Substitutions in a minibinder directed against a rubrerythrin diiron-binding domain protein

The target was a bacterial rubrerythrin diiron-binding domain-containing protein, with the sequence: MKGSNMELNNFGSIMSFAAELEGADRAFYEVAAASPACGAYKDLMEAFARDEKKNEKNMLRARREHVTEMVLEPITDFTSEPFMSDREITPQMSLEQIMARALALEEKAQNFYSQAAEKTKGLAEISRVLAKTGKKRAAHKARLEEISKPG

The starting design was a minibinder of 88 residues: SFENRKIVEEVIKYVEEELRELLAENEDAESEEELEELKEEIKAFLKRAERRLIRKLRARGLDDGDERFIRRQFKRVKRKFLRRFINQ

Predicted complex (target, then binder):
Amino acid sequence: MKGSNMELNNFGSIMSFAAELEGADRAFYEVAAASPACGAYKDLMEAFARDEKKNEKNMLRARREHVTEMVLEPITDFTSEPFMSDREITPQMSLEQIMARALALEEKAQNFYSQAAEKTKGLAEISRVLAKTGKKRAAHKARLEEISKPG
Amino acid sequence: SFENRKIVEEVIKYVEEELRELLAENEDAESEEELEELKEEIKAFLKRAERRLIRKLRARGLDDGDERFIRRQFKRVKRKFLRRFINQ
């Protein structure tokens, strides 16, 4: 997920960015699962990666099923930059550092899905899908927060 | 009308983009069954998109000329993207 700020000015661009976000976060969790620092949490990271893969497919399917609405439902004041985060994992990173990045990307995903659901409330089916995906990301964040507590 | 035709042209742009993505998702399809399934998926997608666009534009004032234009554009896209299957 690179630092290019994109206009999310219709339903199609929103769903495209959602799919890119999910794909980038899937890749993050795949790398985390392979990291020795996350050894105790390998299965959890792999499960999160599978969730992101499913979410990505859902976003692309929804975009395809609603292609005509892309032109007829303009969106304003919505861009991609606020939802980007650093997803790099290096061999030197500790579990704590990897978890901090995971928490950050989950928080930004929650914010994205909440705002995207609001921006698309004129297309109720899609707004509900985006809101539900946001709740799934909130569950991921809660799970990571429990692991990151000192105890 | 000019406004309706501009809307149609923009929708066709997105329709073609979606078809390119669908083809990319299925670049490894090789068997006769896989290729037939992909062909049917393209046909179904185009039929649904055409029907939805006509319905949406009727609600906004669609004349017979604009409807014929829509149908011709979707027929052109269908021919363009199904040509690779060597005339089912």
């Amino acid at each position: 997920m690179k630092g290019s700020n994109m206009e999310l000015n219709n339903f199609g661009s929103i769903m495209s960015f959602a799919a890119e976000l999910e794909g980038a976060d899937r890749a993050f969790y795949e790398v985390a699962a392979a990291s020795p620092a996350c050894g105790a949490y390998k299965d959890l990271m792999e499960a999160f990666a599978r969730d992101e893969k499913k979410n990505e497919k859902n976003m692309l399917r929804a975009r395809r099923e609603h292609v005509t609405e892309m032109v007829l439902e303009p969106i304003t004041d919505f861009t991609s930059e606020p939802f980007m985060s650093d997803r790099e994992i290096t061999p030197q990173m500790s579990l704590e550092q990897i978890m901090a990045r995971a928490l950050a990307l989950e928080e930004k995903a929650q914010n994205f899905y909440s705002q995207a659901a609001e921006k698309t409330k004129g297309l109720a089916e899609i707004s509900r899908v985006l809101a539900k995906t946001g709740k799934k990301r909130a569950a991921h964040k809660a799970r990571l927060e429990e692991i990151s507590k000192p105890g | 009308s000019f406004e309706n035709r501009k809307i149609v042209e923009e929708v066709i742009k997105y329709v073609e983009e979606e078809l390119r993505e669908l083809l990319a998702e299925n670049e490894d399809a090789e068997s006769e069954e896989e290729l037939e399934e992909l062909k049917e998926e393209i046909k179904a997608f185009l039929k649904r998109a055409e029907r939805r666009l006509i319905r949406k534009l009727r609600a906004r004032g669609l004349d017979d000329g604009d409807e014929r234009f829509i149908r011709r554009q979707f027929k052109r896209v269908k021919r363009k993207f199904l040509r690779r299957f060597i005339n089912q």

The site centred on a largely helical stretch of the target, from L60 to E73, where charged side chains lay among nonpolar ones. Every structure and outcome described here was computed, and none was measured.

On the binder's first helix, I7, E10, V11, Y14 and V15 covered a patch formed by target V67, T68, M70, V71 and L72, while E18, L22 and E25 gathered around target R64. On its second helix, F45 rested against target R64 and V67, and R52 and K56 paired with target E69. Each variant was made from, and compared with, the best design so far, termed the incumbent. All substitutions were in the binder.

K56→R, in the second helix, was predicted to be helpful. Arginine kept the lysine's contacts with target E69 and L72 and added a salt bridge to E73, although binder R52 lost its bridge to E69. The broader guanidinium group was probably better able to span the target's glutamates. This variant became the incumbent.

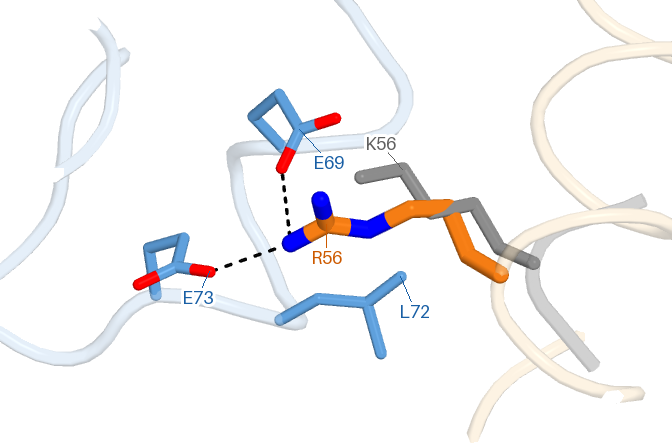
K56→R beside target E69, L72 and E73, with the old side chain in gray, the new one in orange and target residues in blue. The close-ups each come from a single predicted structure, whose polar contacts are dashed; the description keeps to bonds found in a majority of the models.

E36→Q and F45→A together were predicted to be very harmful. Position 36 made no lasting contact in either form, whereas F45 had lain against target R64 and V67, which alanine did not reach. Binder E18 also lost its salt bridge to R64, and binder V11 left target T68. Lost aromatic packing was the likelier cause, though the substitutions were not separated.

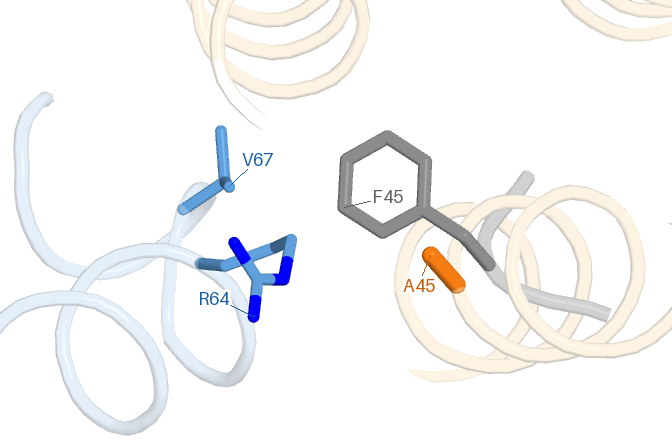
F45→A with target R64 and V67.

Combining F45→A with the reversion R56→K also gave a very harmful prediction. The lysine still paired with target E69 and E73, but position 45 again lost its contacts and binder E18 its bridge to target R64. The recurrence suggested that, in this background, the phenylalanine helped to hold R64 in place.

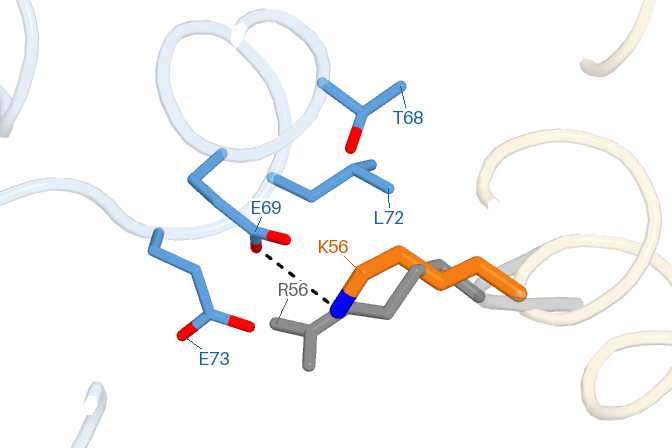
R56→K with target T68, E69, L72 and E73.

In the first helix, E25→V was predicted to be harmful. Valine, short and uncharged, could not replace the glutamate's salt bridge to target R64. Binder E18 lost its own bridge to that arginine and L22 ceased to touch it, so E25 appeared to support a small network around R64.

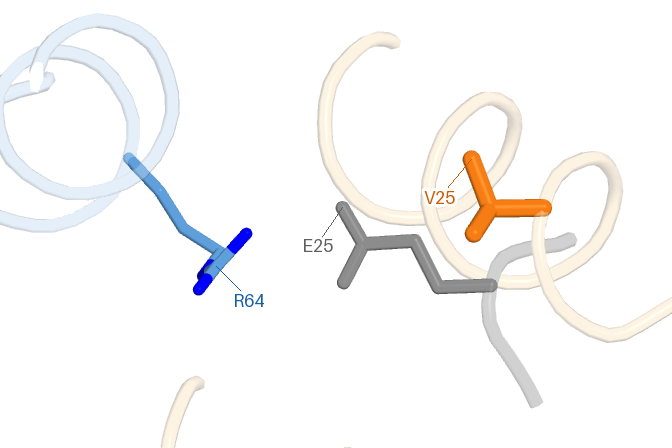
E25→V with target R64.

The variant carrying L22→M and R48→K was predicted to be harmless, with no clear gain, and the incumbent was retained. Methionine lay against target R64 as leucine had, consistent with their similar size and nonpolar character. The lysine formed a salt bridge with target E65 where arginine had made no steady contact, while binder V11 parted from target V71.

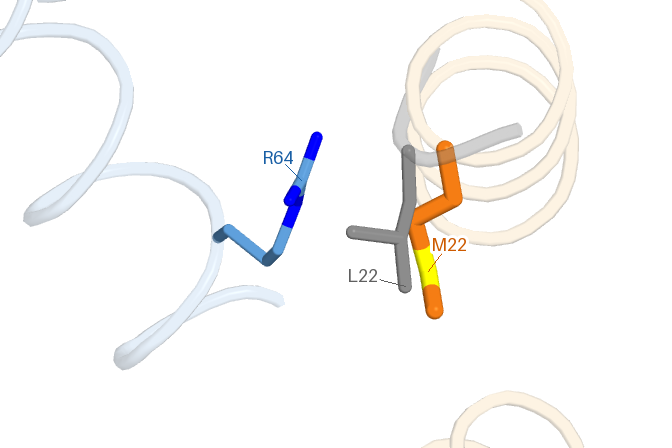
L22→M with target R64.

For L22→F, the predicted effect was harmful. Phenylalanine still touched target R64, and the contacts offered no explanation. A rigid ring may simply have fitted the space less well than leucine.

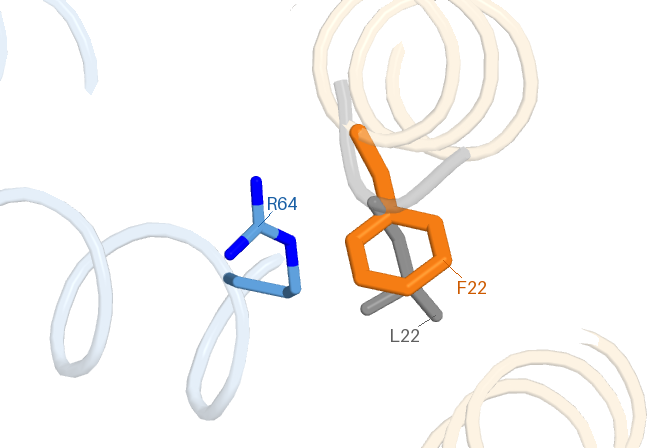
L22→F with target R64.

L22→Q with R52→Y was predicted to be very harmful, and the binder could no longer be placed reliably on the target. In the incumbent, L22 had rested on target R64 and R52 had donated a hydrogen bond to the backbone of target E65. Either the added polarity at 22 or the loss of a long cationic side chain at 52 could have been responsible.

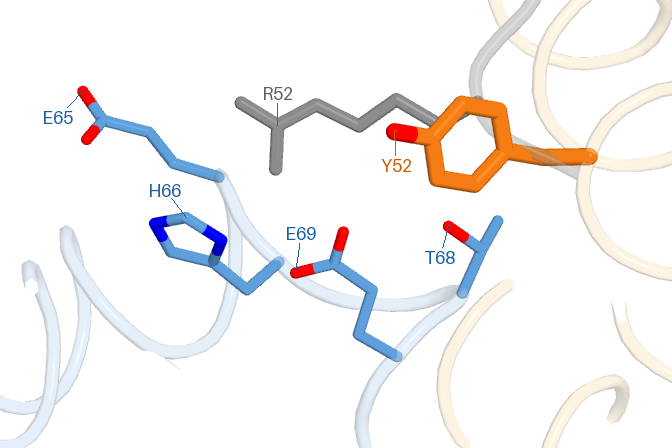
R52→Y with target E65, H66, T68 and E69.

The prediction for E25→F was very harmful. The ring found new neighbours in target E56, K57 and L60, but the salt bridges from binder positions 25 and 18 to target R64 disappeared, as did the packing of binder V11 on target T68 and binder R56 on target L72. Gains elsewhere, including a bridge from binder E41 to R64, evidently did not compensate.

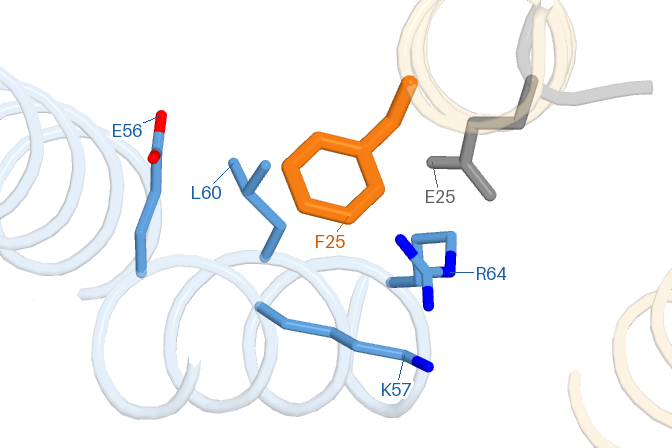
E25→F with target E56, K57, L60 and R64.

E40→R and R48→L, both in the second helix, were predicted to be harmless and were not carried forward. Position 40 stayed clear of the target, which probably explained why its charge could be reversed. L48 gained contact with target E65, while binder I7 lost touch with target L72.

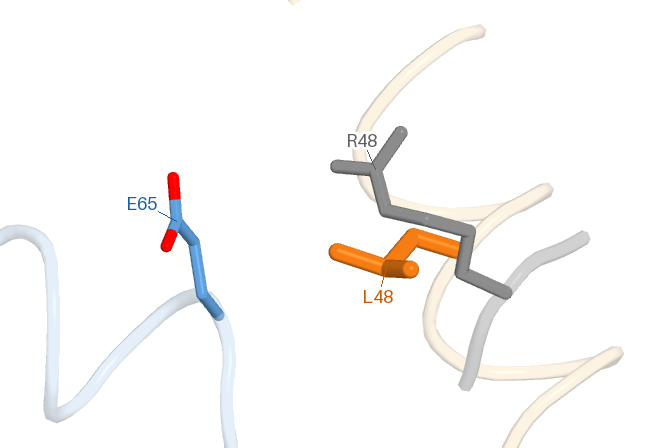
R48→L with target E65.

Y14→E was predicted to be very harmful. The tyrosine had reached from the first helix across target M70 and V71, whereas glutamate touched only M70. Exchanging a broad ring for a carboxylate presumably both uncovered nonpolar surface and placed a charge against it.

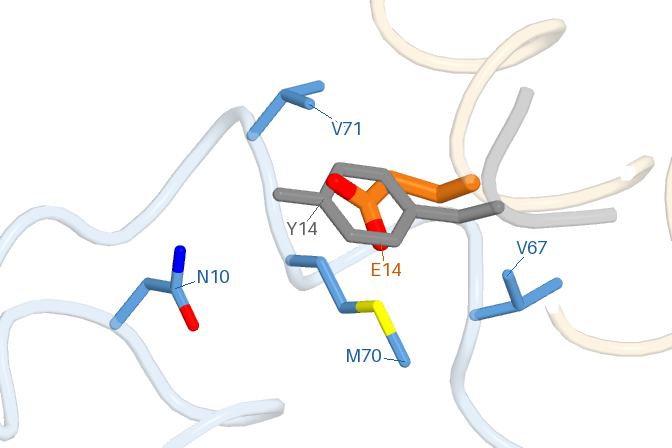
Y14→E with target N10, V67, M70 and V71.

A harmful effect was predicted for L22→Y. As with phenylalanine, contact with target R64 persisted and no lost interaction accounted for the result. Taken together, the aromatic variants suggested that this position suited a slimmer, aliphatic side chain.

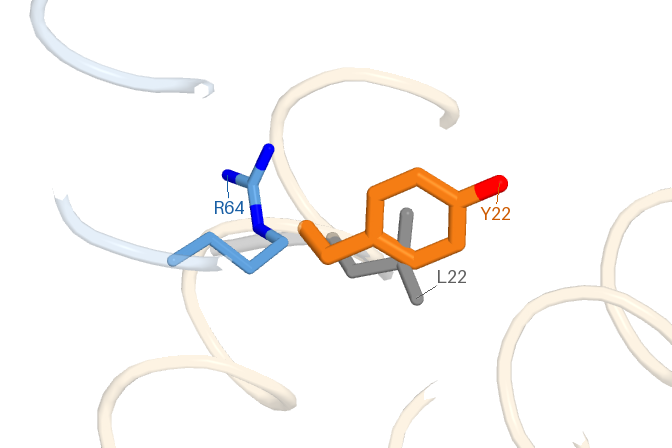
L22→Y with target R64.

E18→D was predicted to be very harmful, leaving no dependable model of the complex. The glutamate had formed salt bridges with target R63 and R64 and had lain against both of them and V67. Because aspartate keeps the charge but is shorter by one methylene group, reach and packing seemed to matter more here than charge alone.

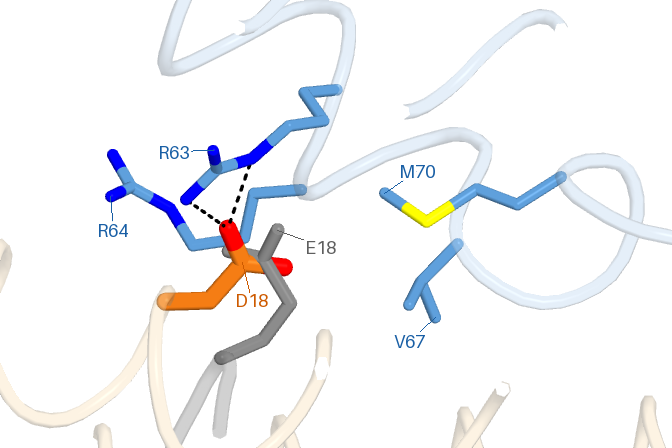
E18→D with target R63, R64, V67 and M70.

The combination of E10→Q, R48→L and A49→N was predicted to be helpful, and all three entered the incumbent. Q10 touched target V71 as glutamate had, and L48 again met target E65. Where A49 had only grazed target V67 and T68, asparagine pressed against V67 and hydrogen-bonded to the backbone of R64 and V67. Binder R52 also gained packing on target H66 and a salt bridge to E125. Since L48 had brought no clear gain in its earlier pairing, the amide of N49 was a plausible source of the benefit, but no variant isolated it.

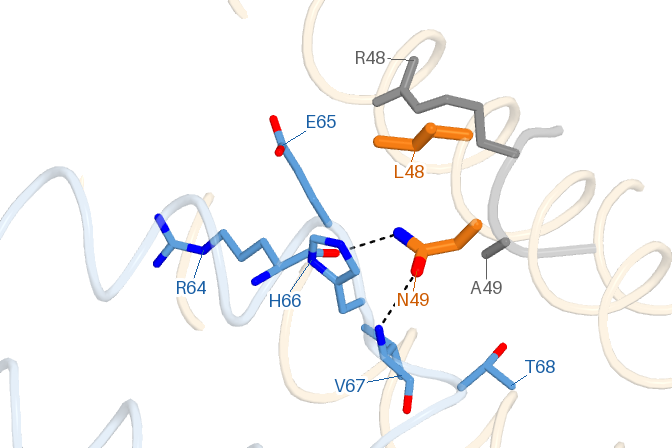
A49→N and R48→L with target R64, E65, H66, V67 and T68.

Against this incumbent, R52→K was predicted to be harmful. Lysine preserved the hydrogen bonds to target H66 and the E65 backbone, but it no longer packed against H66 and it paired with E69 instead of E125. The flat guanidinium group probably offered a shape and reach that lysine's amine could not match.

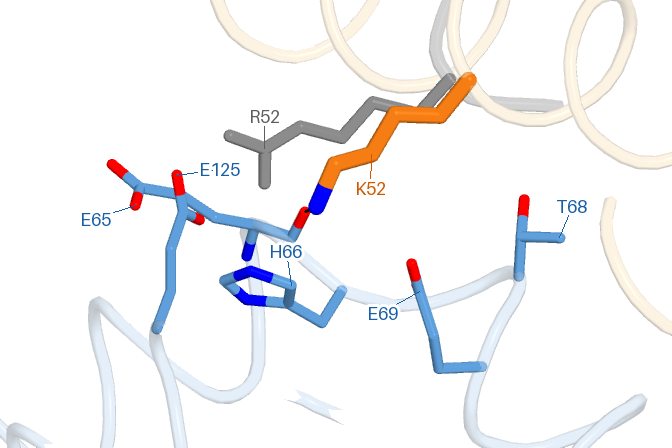
R52→K with target E65, H66, T68, E69 and E125.

V8→I, in the first helix, was predicted to be harmless. Neither side chain made steady contact with the target, so the extra carbon presumably had little to act on. The incumbent kept its valine.

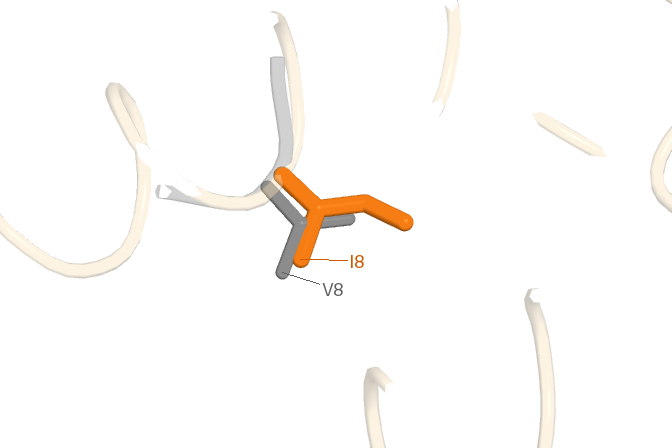
V8→I, with no target residue near enough to be drawn.

E18→Y together with F45→A was predicted to be helpful, and both substitutions were adopted. Tyrosine gave up the salt bridges to target R63 and R64 but still lay against both, and extended to V67 and M70. A45 now touched R64, whose salt bridge with binder E25 gave way to one with binder E41. Both earlier variants containing F45→A had been predicted to be very harmful, so the new ring may have replaced the packing that phenylalanine had supplied on R64 and V67. N49 was also present by then, however, and neither substitution was examined alone.

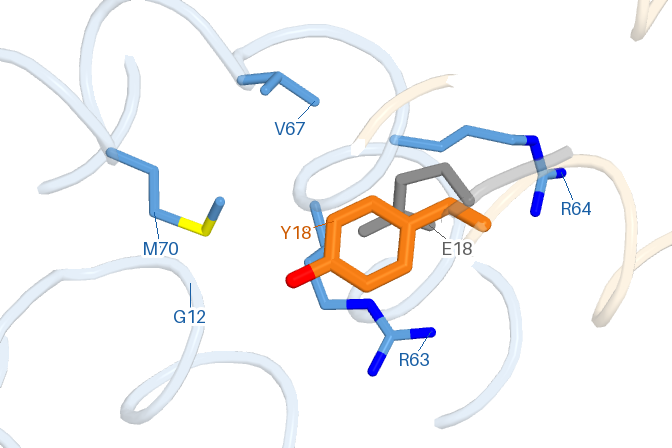
E18→Y with target R63, R64, V67 and M70.

This last variant was the best overall and was predicted to be a large improvement on the starting design. It carried E10→Q, E18→Y, F45→A, R48→L, A49→N and K56→R.

Its sequence was: SFENRKIVEQVIKYVEEYLRELLAENEDAESEEELEELKEEIKAALKLNERRLIRRLRARGLDDGDERFIRRQFKRVKRKFLRRFINQ

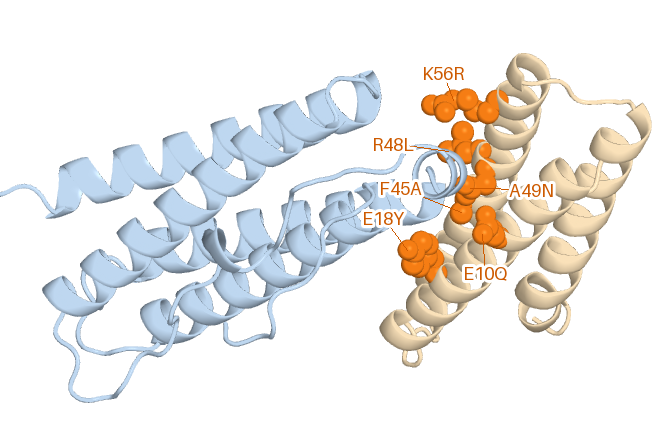
The final complex, with the target in pale blue, the binder in pale orange and side chains that differ from the start as orange spheres.

The predictions favored a binder that covered the target's nonpolar patch from V67 to L72 and met the charges on either side. On the binder's first helix, this meant aliphatic residues at 7, 11 and 15, which were never varied, and tyrosine at 14 over target M70 and V71. Position 18 appeared to need enough reach to lie along target R63 and R64, supplied by glutamate alongside F45 or, better, by tyrosine alongside A45. Leucine or methionine suited position 22, and every incumbent offered R64 an acidic partner, finally binder E41. On the second helix, the favored arrangement had asparagine at 49 bonded to the target backbone, arginine at 52 against target H66 and E125, and arginine at 56 reaching target E73. Binder positions 8, 10, 40 and 48 tolerated the changes tried.

The predictions disfavored glutamate at 14, aspartate at 18, aromatic rings at 22, nonpolar replacements for E25, and lysine in place of arginine at 52 or 56. They also weighed against pairing glutamine at 22 with tyrosine at 52, and against removing the ring at 45 without providing other packing on target R64 and V67.